# A minibinder on the strand edge of YbgC

The binder covers an exposed β-strand of the bacterial acyl-CoA thioester hydrolase YbgC, together with the helix beside it and a nearby hydrophobic patch. Rankings here express the predicted quality of computed interfaces, and no experiment supports either the structures or the outcomes.

Target sequence: MVSMRPVSGELRDGAHHLPVRVYYEDTDAGGVLYHAGHIRFFERGRTEFLRAIGINQSKLNAAATEDRILFVVRKMTIEYLKPALLDDLLDVVTEVYDIAGPRITLKQELRREGEAIATADVLVISIGGNFRPVKLPQEMVDLMWSAGA

Starting binder, 63 residues: MKLTDEQKIEIGKKIMKRFVEEDEDLRKSEAIEYILDGNLLWIILEDKNGKQYIIDINEAALQ

Predicted structure:
């Protein structure tokens, strides 16, 4: 029997891993992945990490106002180490670094054959329906840390 | 009623203002680019040393 998991990636070795292919839409005229593509791939990695640990953003967004939670990136920095090209298969690696109240710090990498081509430090904030920071519920904190075990 | 691209950017600027007030790196930076990618808004800021920061806001936060 073959286990199928291509669209959500997988949790392994304390991090989430999502395969992404560089397509024409992700490249500049020279066939090189441009910064909007990096940002998009990192966002996909975060989304599939949450799905893999049982957190569904569309359900959180649809909840009643007092229970509604949104995740926004308040500050992200990217280090661009090496270019990526059309047809490259990359691994988006996502790891929880710290959680403090509404603040979630993630470390992300884009890897090609195990080699980092870009890294990111990501500060995510959980926000309620009134656009104020809200503490990440304890069950979500537990889910995020359990992925690191 | 569906928001226009311009409306999404204006809401994003208001959200950015709140984040900027609470972060020293962002306070020292200027927004240099706004990228709409479907229902996501990315705001790229740059400080005087050329270091860049990104704010990533989904459509739900823009409404």
């Amino acid at each position: 029997m073959v286990s199928m998991r291509p669209v959500s990636g997988e949790l392994r070795d304390g991090a989430h891993h999502l395969p992404v292919r560089v397509y024409y839409e992700d490249t500049d005229a020279g066939g090189v992945l441009y910064h909007a593509g990096h940002i998009r791939f990192f966002e996909r990695g975060r989304t599939e990490f949450l799905r893999a640990i049982g957190i569904n953003q569309s359900k959180l967004n649809a909840a009643a106002t007092e229970d509604r939670i949104l995740f926004v990136v308040r500050k992200m920095t990217i280090e661009y180490l090496k270019p990526a090209l059309l047809d490259d298969l990359l691994d988006v690696v996502t790891e929880v670094y710290d959680i403090a109240g509404p603040r979630i710090t993630l470390k992300q990498e884009l890897r090609r054959e195990g080699e980092a081509i870009a890294t990111a430090d990501v500060l995510v904030i959980s926000i309620g329906g009134n656009f104020r920071p809200v503490k990440l519920p304890q069950e979500m904190v537990d889910l995020m840390w359990s992925a690191g075990a | 009623m569906k928001l226009t691209d311009e409306q999404k950017i204006e809401i994003g600027k208001k959200i950015m203002k709140r984040f900027v007030e609470e972060d020293e790196d962002l306070r020292k930076s200027e927004a240099i680019e706004y990228i709409l990618d479907g229902n996501l808004l990315w705001i790229i800021l740059e400080d005087k040393n050329g270091k860049q920061y990104i704010i990533d806001i989904n459509e739900a936060a823009l409404q």

The binder's third strand pairs with the target's strand, through backbone hydrogen bonds from Ile54 to target Met76 and from Asp56 to target Val73. Its other strands face the target helix bearing His35 to Arg46, while its first helix lies over target Val72, Arg74 and Phe131. Each mutant is made from, and compared with, the best design so far, called the template. Replacements always refer to the binder.

## The paired strand and its flanks

R18I/D56E ranks better and becomes the template. In strand 3, Glu56 keeps the backbone bond to target Val73 and the salt bridge to target Arg46, and adds packing on target Glu43. In helix 1, Ile18 gives up the arginine's contact with target Phe131. The longer acid may span the gap more comfortably, but the two replacements are not tested apart.

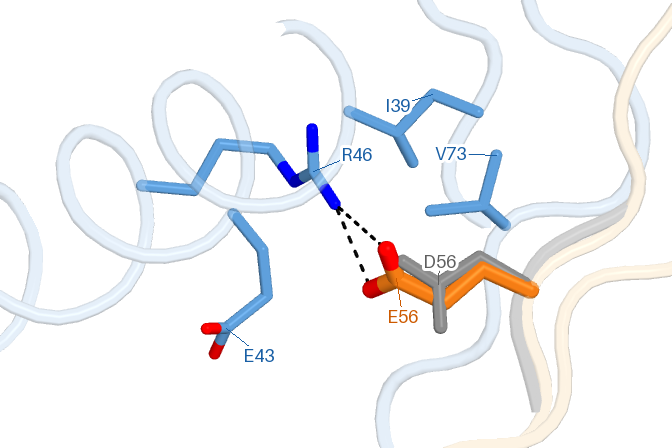
D56E beside target Ile39, Glu43, Arg46 and Val73, with the old side chain gray, the new one orange and target residues blue. Here and below, any dashes link polar atoms that lie close in one sampled model; only those that persist from model to model count as bonds in the text.

L26I/L40N ranks far worse, and no reliable binding mode emerges. In the template, Leu26 of helix 2 rests on target Lys75, and Leu40 of strand 2 on target Glu43. Charged side chains have nonpolar stems, which a differently branched isoleucine or a polar asparagine may cover less well.

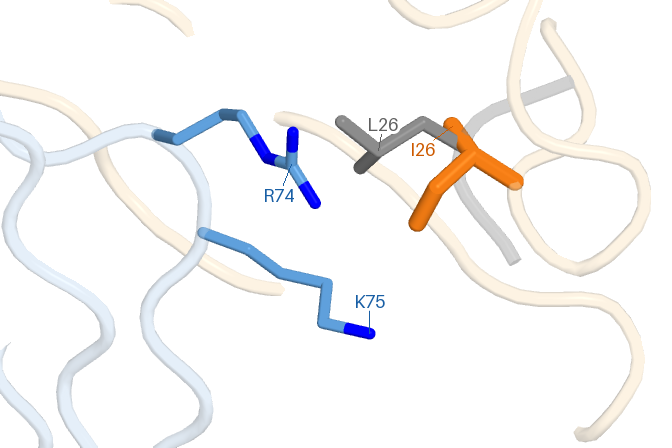
L26I, overlaid on the template's pose, near target Arg74 and Lys75.

The calculation strongly disfavors E46Q/A61P, leaving the binder's placement uncertain. Glu46 in strand 2 has no lasting target contact, and Ala61 in the terminal loop only grazes target Leu70, Val72 and Phe131. Proline could distort that loop, though these sparse contacts explain little.

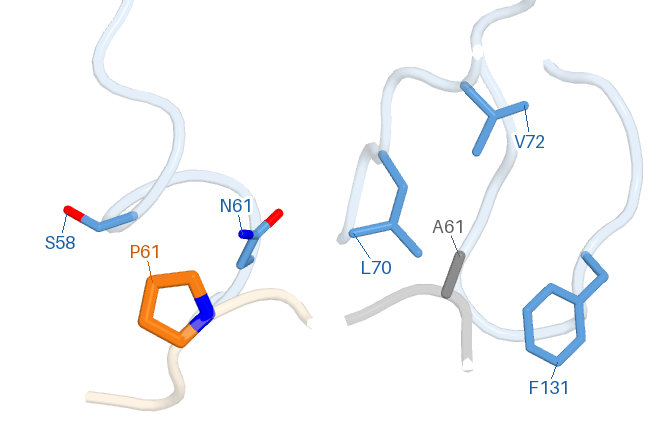
A61P, overlaid on the template's pose, near target Leu70, Val72 and Phe131.

## Helix 1 and the neighboring sheet

With F19Y/D37L, the modelled interaction gets weaker. Tyr19 packs on target Val72 and Arg74 just as phenylalanine does. Leu37 in strand 1, however, cannot form the aspartate's salt bridge to target Arg40, and binder Trp42 loses touch with target Ala36. The missing charge pair is a plausible cause.

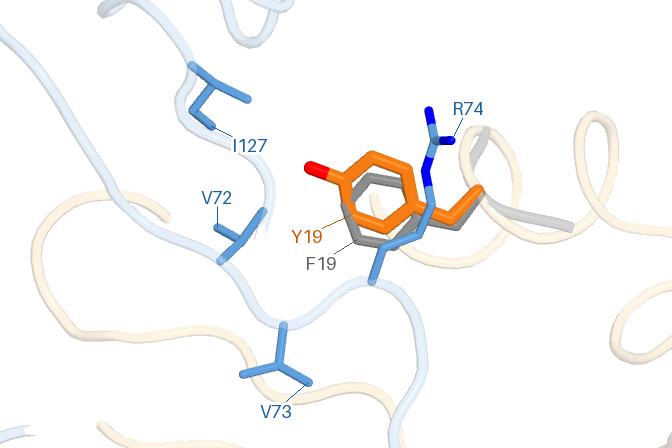
F19Y with target Val72, Arg74 and Ile127.

I54K/I55T/Q63Y ranks much lower. Lys54 keeps the backbone bond to target Met76 but no longer packs on that residue, and it brings a charge against hydrophobic target Ile39 and Ile78. That likely outweighs the new hydrogen bonds from Thr55 to the backbone of target Arg74 and from the backbone of Tyr63 to target Arg68.

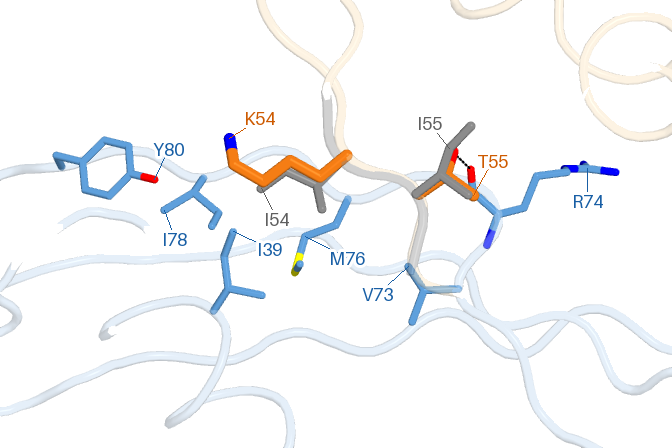
I54K/I55T among target Ile39, Arg74, Met76 and Ile78.

F19Q/E33D/Y53I is heavily disfavored and yields no dependable complex. It removes the Phe19 ring from target Val72 and Arg74, and the Tyr53 ring from target Lys75 and Thr77. It also shortens Glu33, the strand 1 acid that hydrogen-bonds to target His35. Any of these could matter.

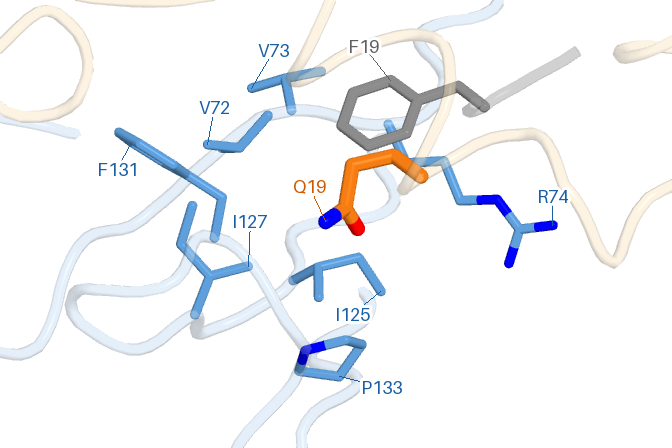
F19Q with target Val72, Arg74, Ile127 and Phe131.

F19W/E33I also ranks far lower, with no trustworthy docking. Tryptophan may be too bulky for the space over target Val72 and Arg74, and isoleucine has no polar group to offer target His35.

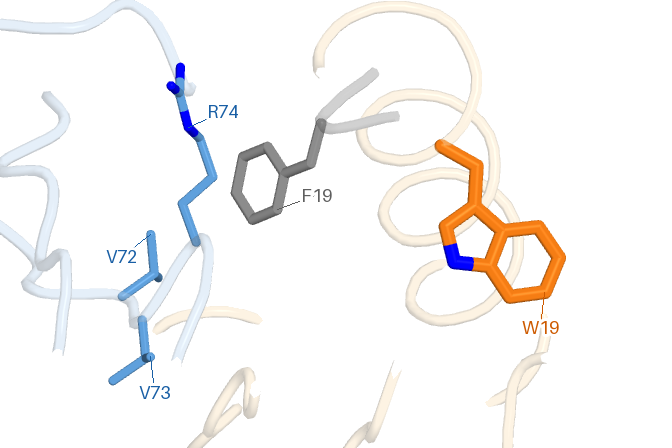
F19W, overlaid on the template's pose, near target Val72 and Arg74.

For F19D/I44M, the modelled interaction is much weaker. Asp19 still lies against target Arg74 but loses target Val72, and forms no salt bridge in exchange. Met44 in strand 2 packs on target His35, which isoleucine only brushes, while binder Glu56 and Ala60 shed contacts. The result suggests that position 19 needs nonpolar surface more than a complementary charge.

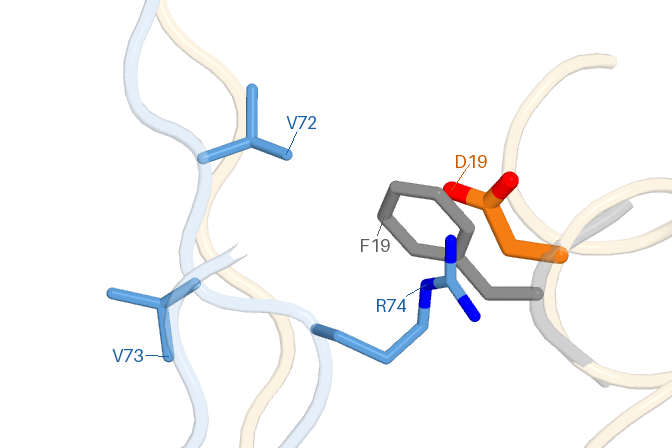
F19D beside target Val72, Val73 and Arg74.

V20I/N49K/A61S ranks far worse, and the prediction settles on no clear pose. Neither Val20 in helix 1 nor Asn49 in a loop steadily touches the target. Serine puts a hydroxyl near hydrophobic target Leu70, Val72 and Phe131, but the contacts hardly account for so large a drop.

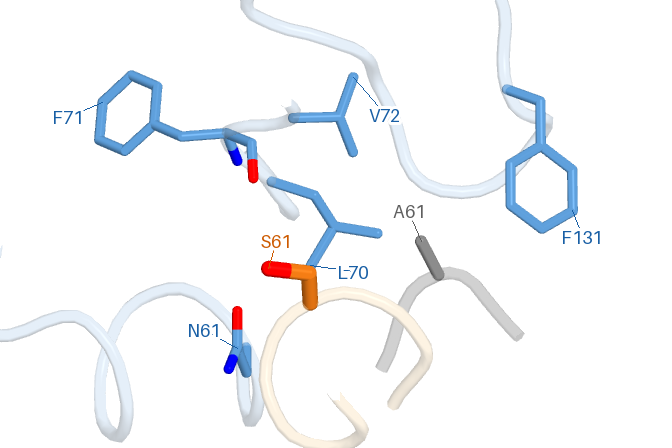
A61S, overlaid on the template's pose, near target Leu70, Val72 and Phe131.

## Strand 3 and the binder's body

E33Q/I44V/E56L is disfavored by the calculation. Leu56 preserves the strand pairing and packs on target Ile39 and Val73, but the salt bridge to target Arg46 is gone. Gln33 drops the hydrogen bond to target His35, Val44 is out of reach, and binder Ile54 stops packing on target Met76 and Ile78. Nonpolar contact at position 56 does not appear to repay these losses.

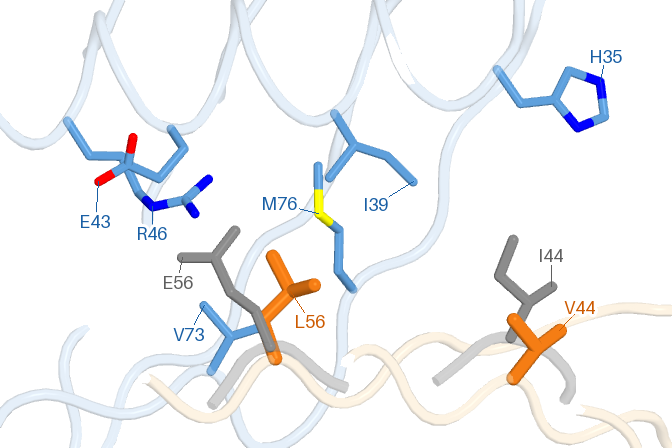
E56L/I44V with target His35, Ile39, Arg46 and Val73.

N58G/A61V ranks much worse and has no well-defined bound position. Glycine removes the side chain with which Asn58 hydrogen-bonds to the backbone of target Phe71, and may loosen the end of strand 3. Valine adds bulk in the adjoining loop, and this mutant alone cannot separate the two effects.

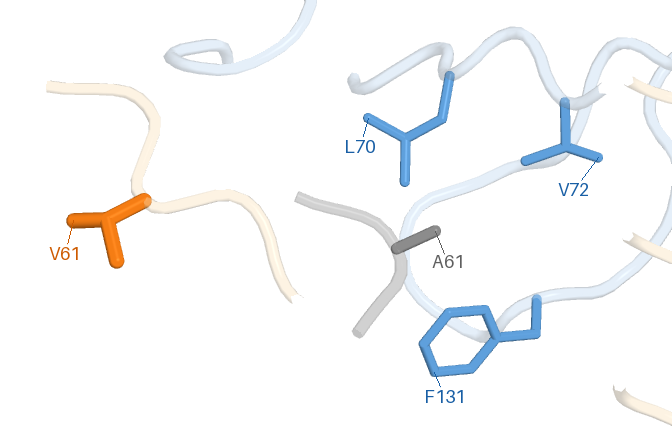
A61V, overlaid on the template's pose, near target Leu70, Val72 and Phe131.

I11R/L45M ranks far better and is the new template. Neither position 11 in helix 1 nor position 45 in strand 2 has a steady target contact, before or after. Binder Ala60 merely trades a backbone bond to target Arg68 for packing on target Leu70. The contacts do not explain the gain, which may arise within the binder's own fold.

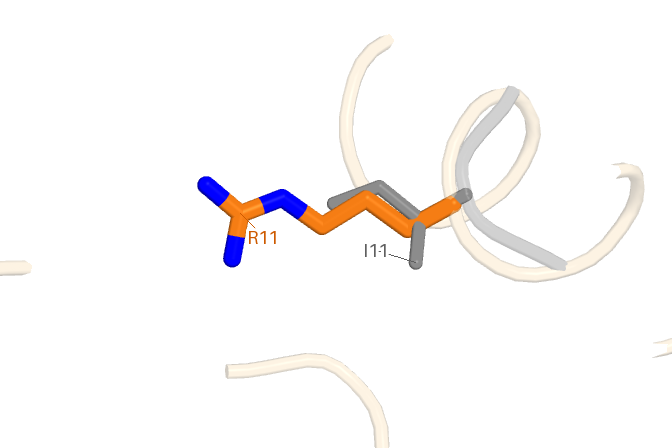
I11R, with no target residue close enough to be drawn.

The modelled interaction gets much weaker with F19L/I55T. Leu19 keeps target Val72 and Arg74 and reaches target Ile125, while its backbone bonds to Arg74. Thr55 again bonds to that arginine's backbone. Yet binder Glu22 and Asp23 lose their salt bridges to target Arg74 and Lys75, respectively. The new contacts seem a poor exchange for those charge pairs.

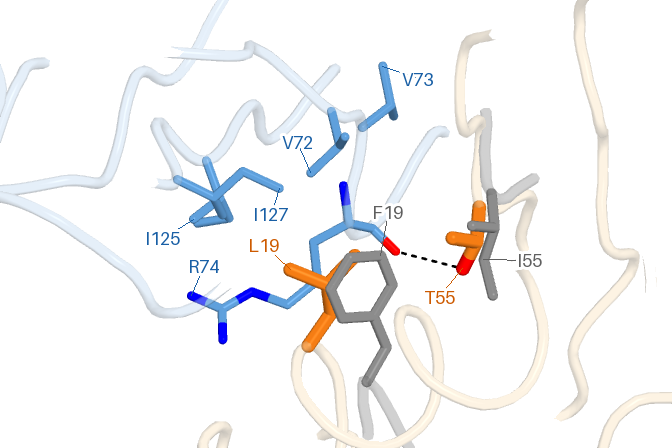
F19L/I55T with target Val72, Arg74 and Ile125.

## The hydrophobic patch and the strand beside it

K8M/N39D/A61V is favored and takes over as the template. Met8 in helix 1 and Asp39 in a loop stay clear of the target, as the old residues do. Where Ala61 packs only on target Phe131, Val61 also engages target Leu70 and Ile127, and binder Ile57 now meets target Val72. Better filling of this patch is the likely benefit. It also casts suspicion on the glycine in N58G/A61V, although the templates differ.

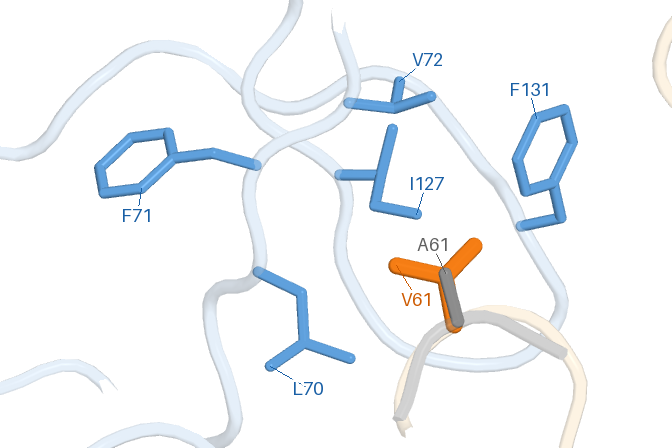
A61V against target Leu70, Val72, Ile127 and Phe131.

I35L/E56W ranks far lower. Trp56 holds the backbone bond to target Val73 and packs on target Glu43 but, like leucine, forfeits the salt bridge to target Arg46. Leu35 in strand 1 loses a faint contact with target His35 and Ala36, and binder Glu33 loses its bond to that histidine. Again, bulk seems a poor substitute for the acid.

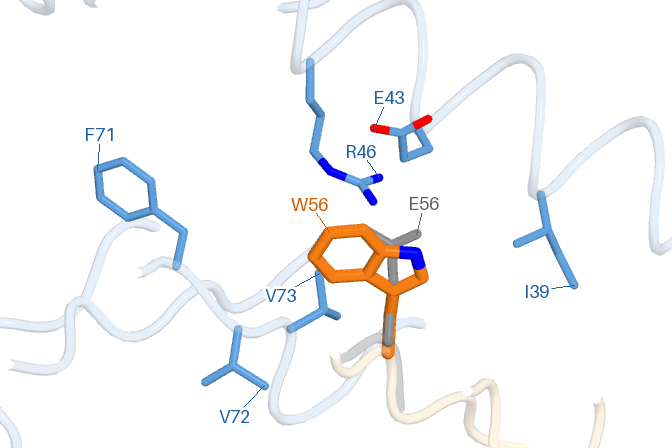
E56W with target Ile39, Glu43, Arg46 and Val73.

F19Q/I44F is strongly disfavored, and no convincing complex forms. In this template, Phe19 covers target Phe131 as well as Val72 and Arg74, a role for which polar glutamine is ill suited. A ring at position 44, where isoleucine just brushes target Ile39, may also crowd the interface.

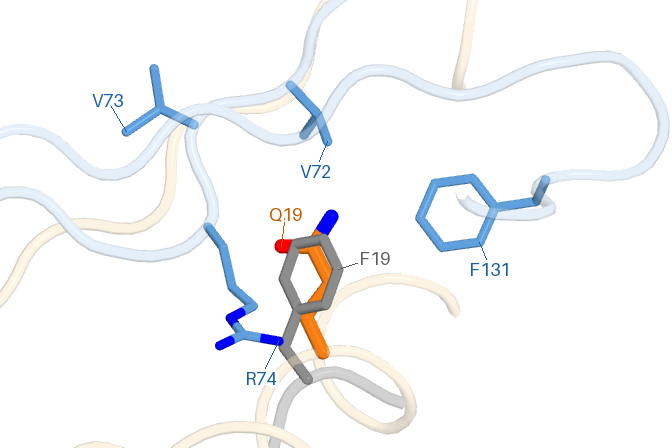
F19Q, overlaid on the template's pose, near target Val72, Arg74 and Phe131.

F19I/I54V/V61S ranks worse. Ile19 loses target Val72, the shorter Val54 no longer reaches target Ile78, and Ser61 only skims the patch that valine fills. The hydrogen bond from binder Asn58 to target Phe71 also disappears. Each replacement trims nonpolar surface, which probably loosens the fit.

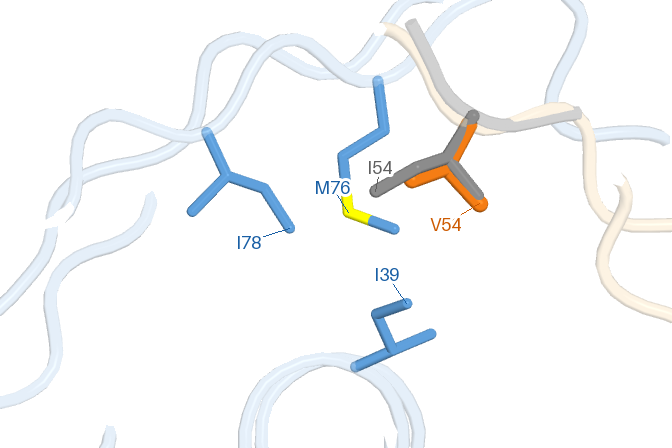
I54V with target Ile39, Met76 and Ile78.

## The interface as a whole

The best design carries K8M/I11R/R18I/N39D/L45M/D56E/A61V. It ranks far better than the starting binder, and its interface is predicted with confidence.

Final binder: MKLTDEQMIERGKKIMKIFVEEDEDLRKSEAIEYILDGDLLWIIMEDKNGKQYIIEINEAVLQ

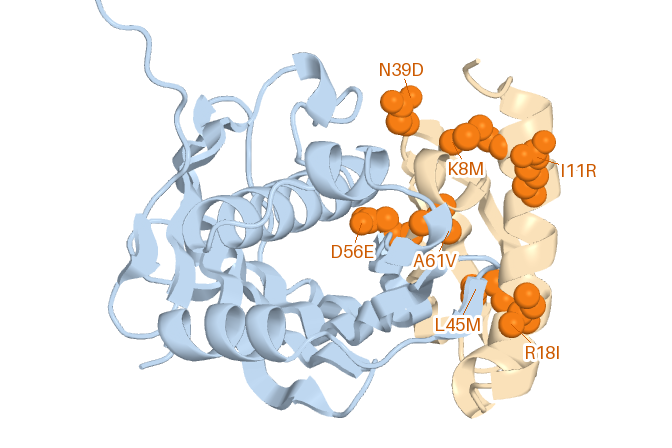
The final complex, with the target pale blue, the binder pale orange and side chains that differ from the start as orange spheres.

The predictions favor a binder that pairs with the target strand through positions 54 and 56 and backs that pairing with fitted nonpolar side chains. These include Ile54 against target Ile39, Met76 and Ile78, Val61 against target Leu70, Ile127 and Phe131, and Phe19 over target Val72, Arg74 and Phe131. Every mutant that replaces Phe19 ranks lower, though each carries other changes too. Binder Trp42, never varied, covers the target helix.

Around this core, the calculation favors acids facing the target's basic residues: Glu56 for Arg46, Asp37 for Arg40, and Glu22, Asp23 and Asp25 for Arg74 and Lys75. Binder Glu33 and Asn58 supply hydrogen bonds that appear worth keeping. The changes to avoid, as far as these combined replacements show, are putting charged or polar groups on the hydrophobic patches and trading a salt bridge for bulk. Positions away from the target also deserve attention, since they can shift the ranking greatly.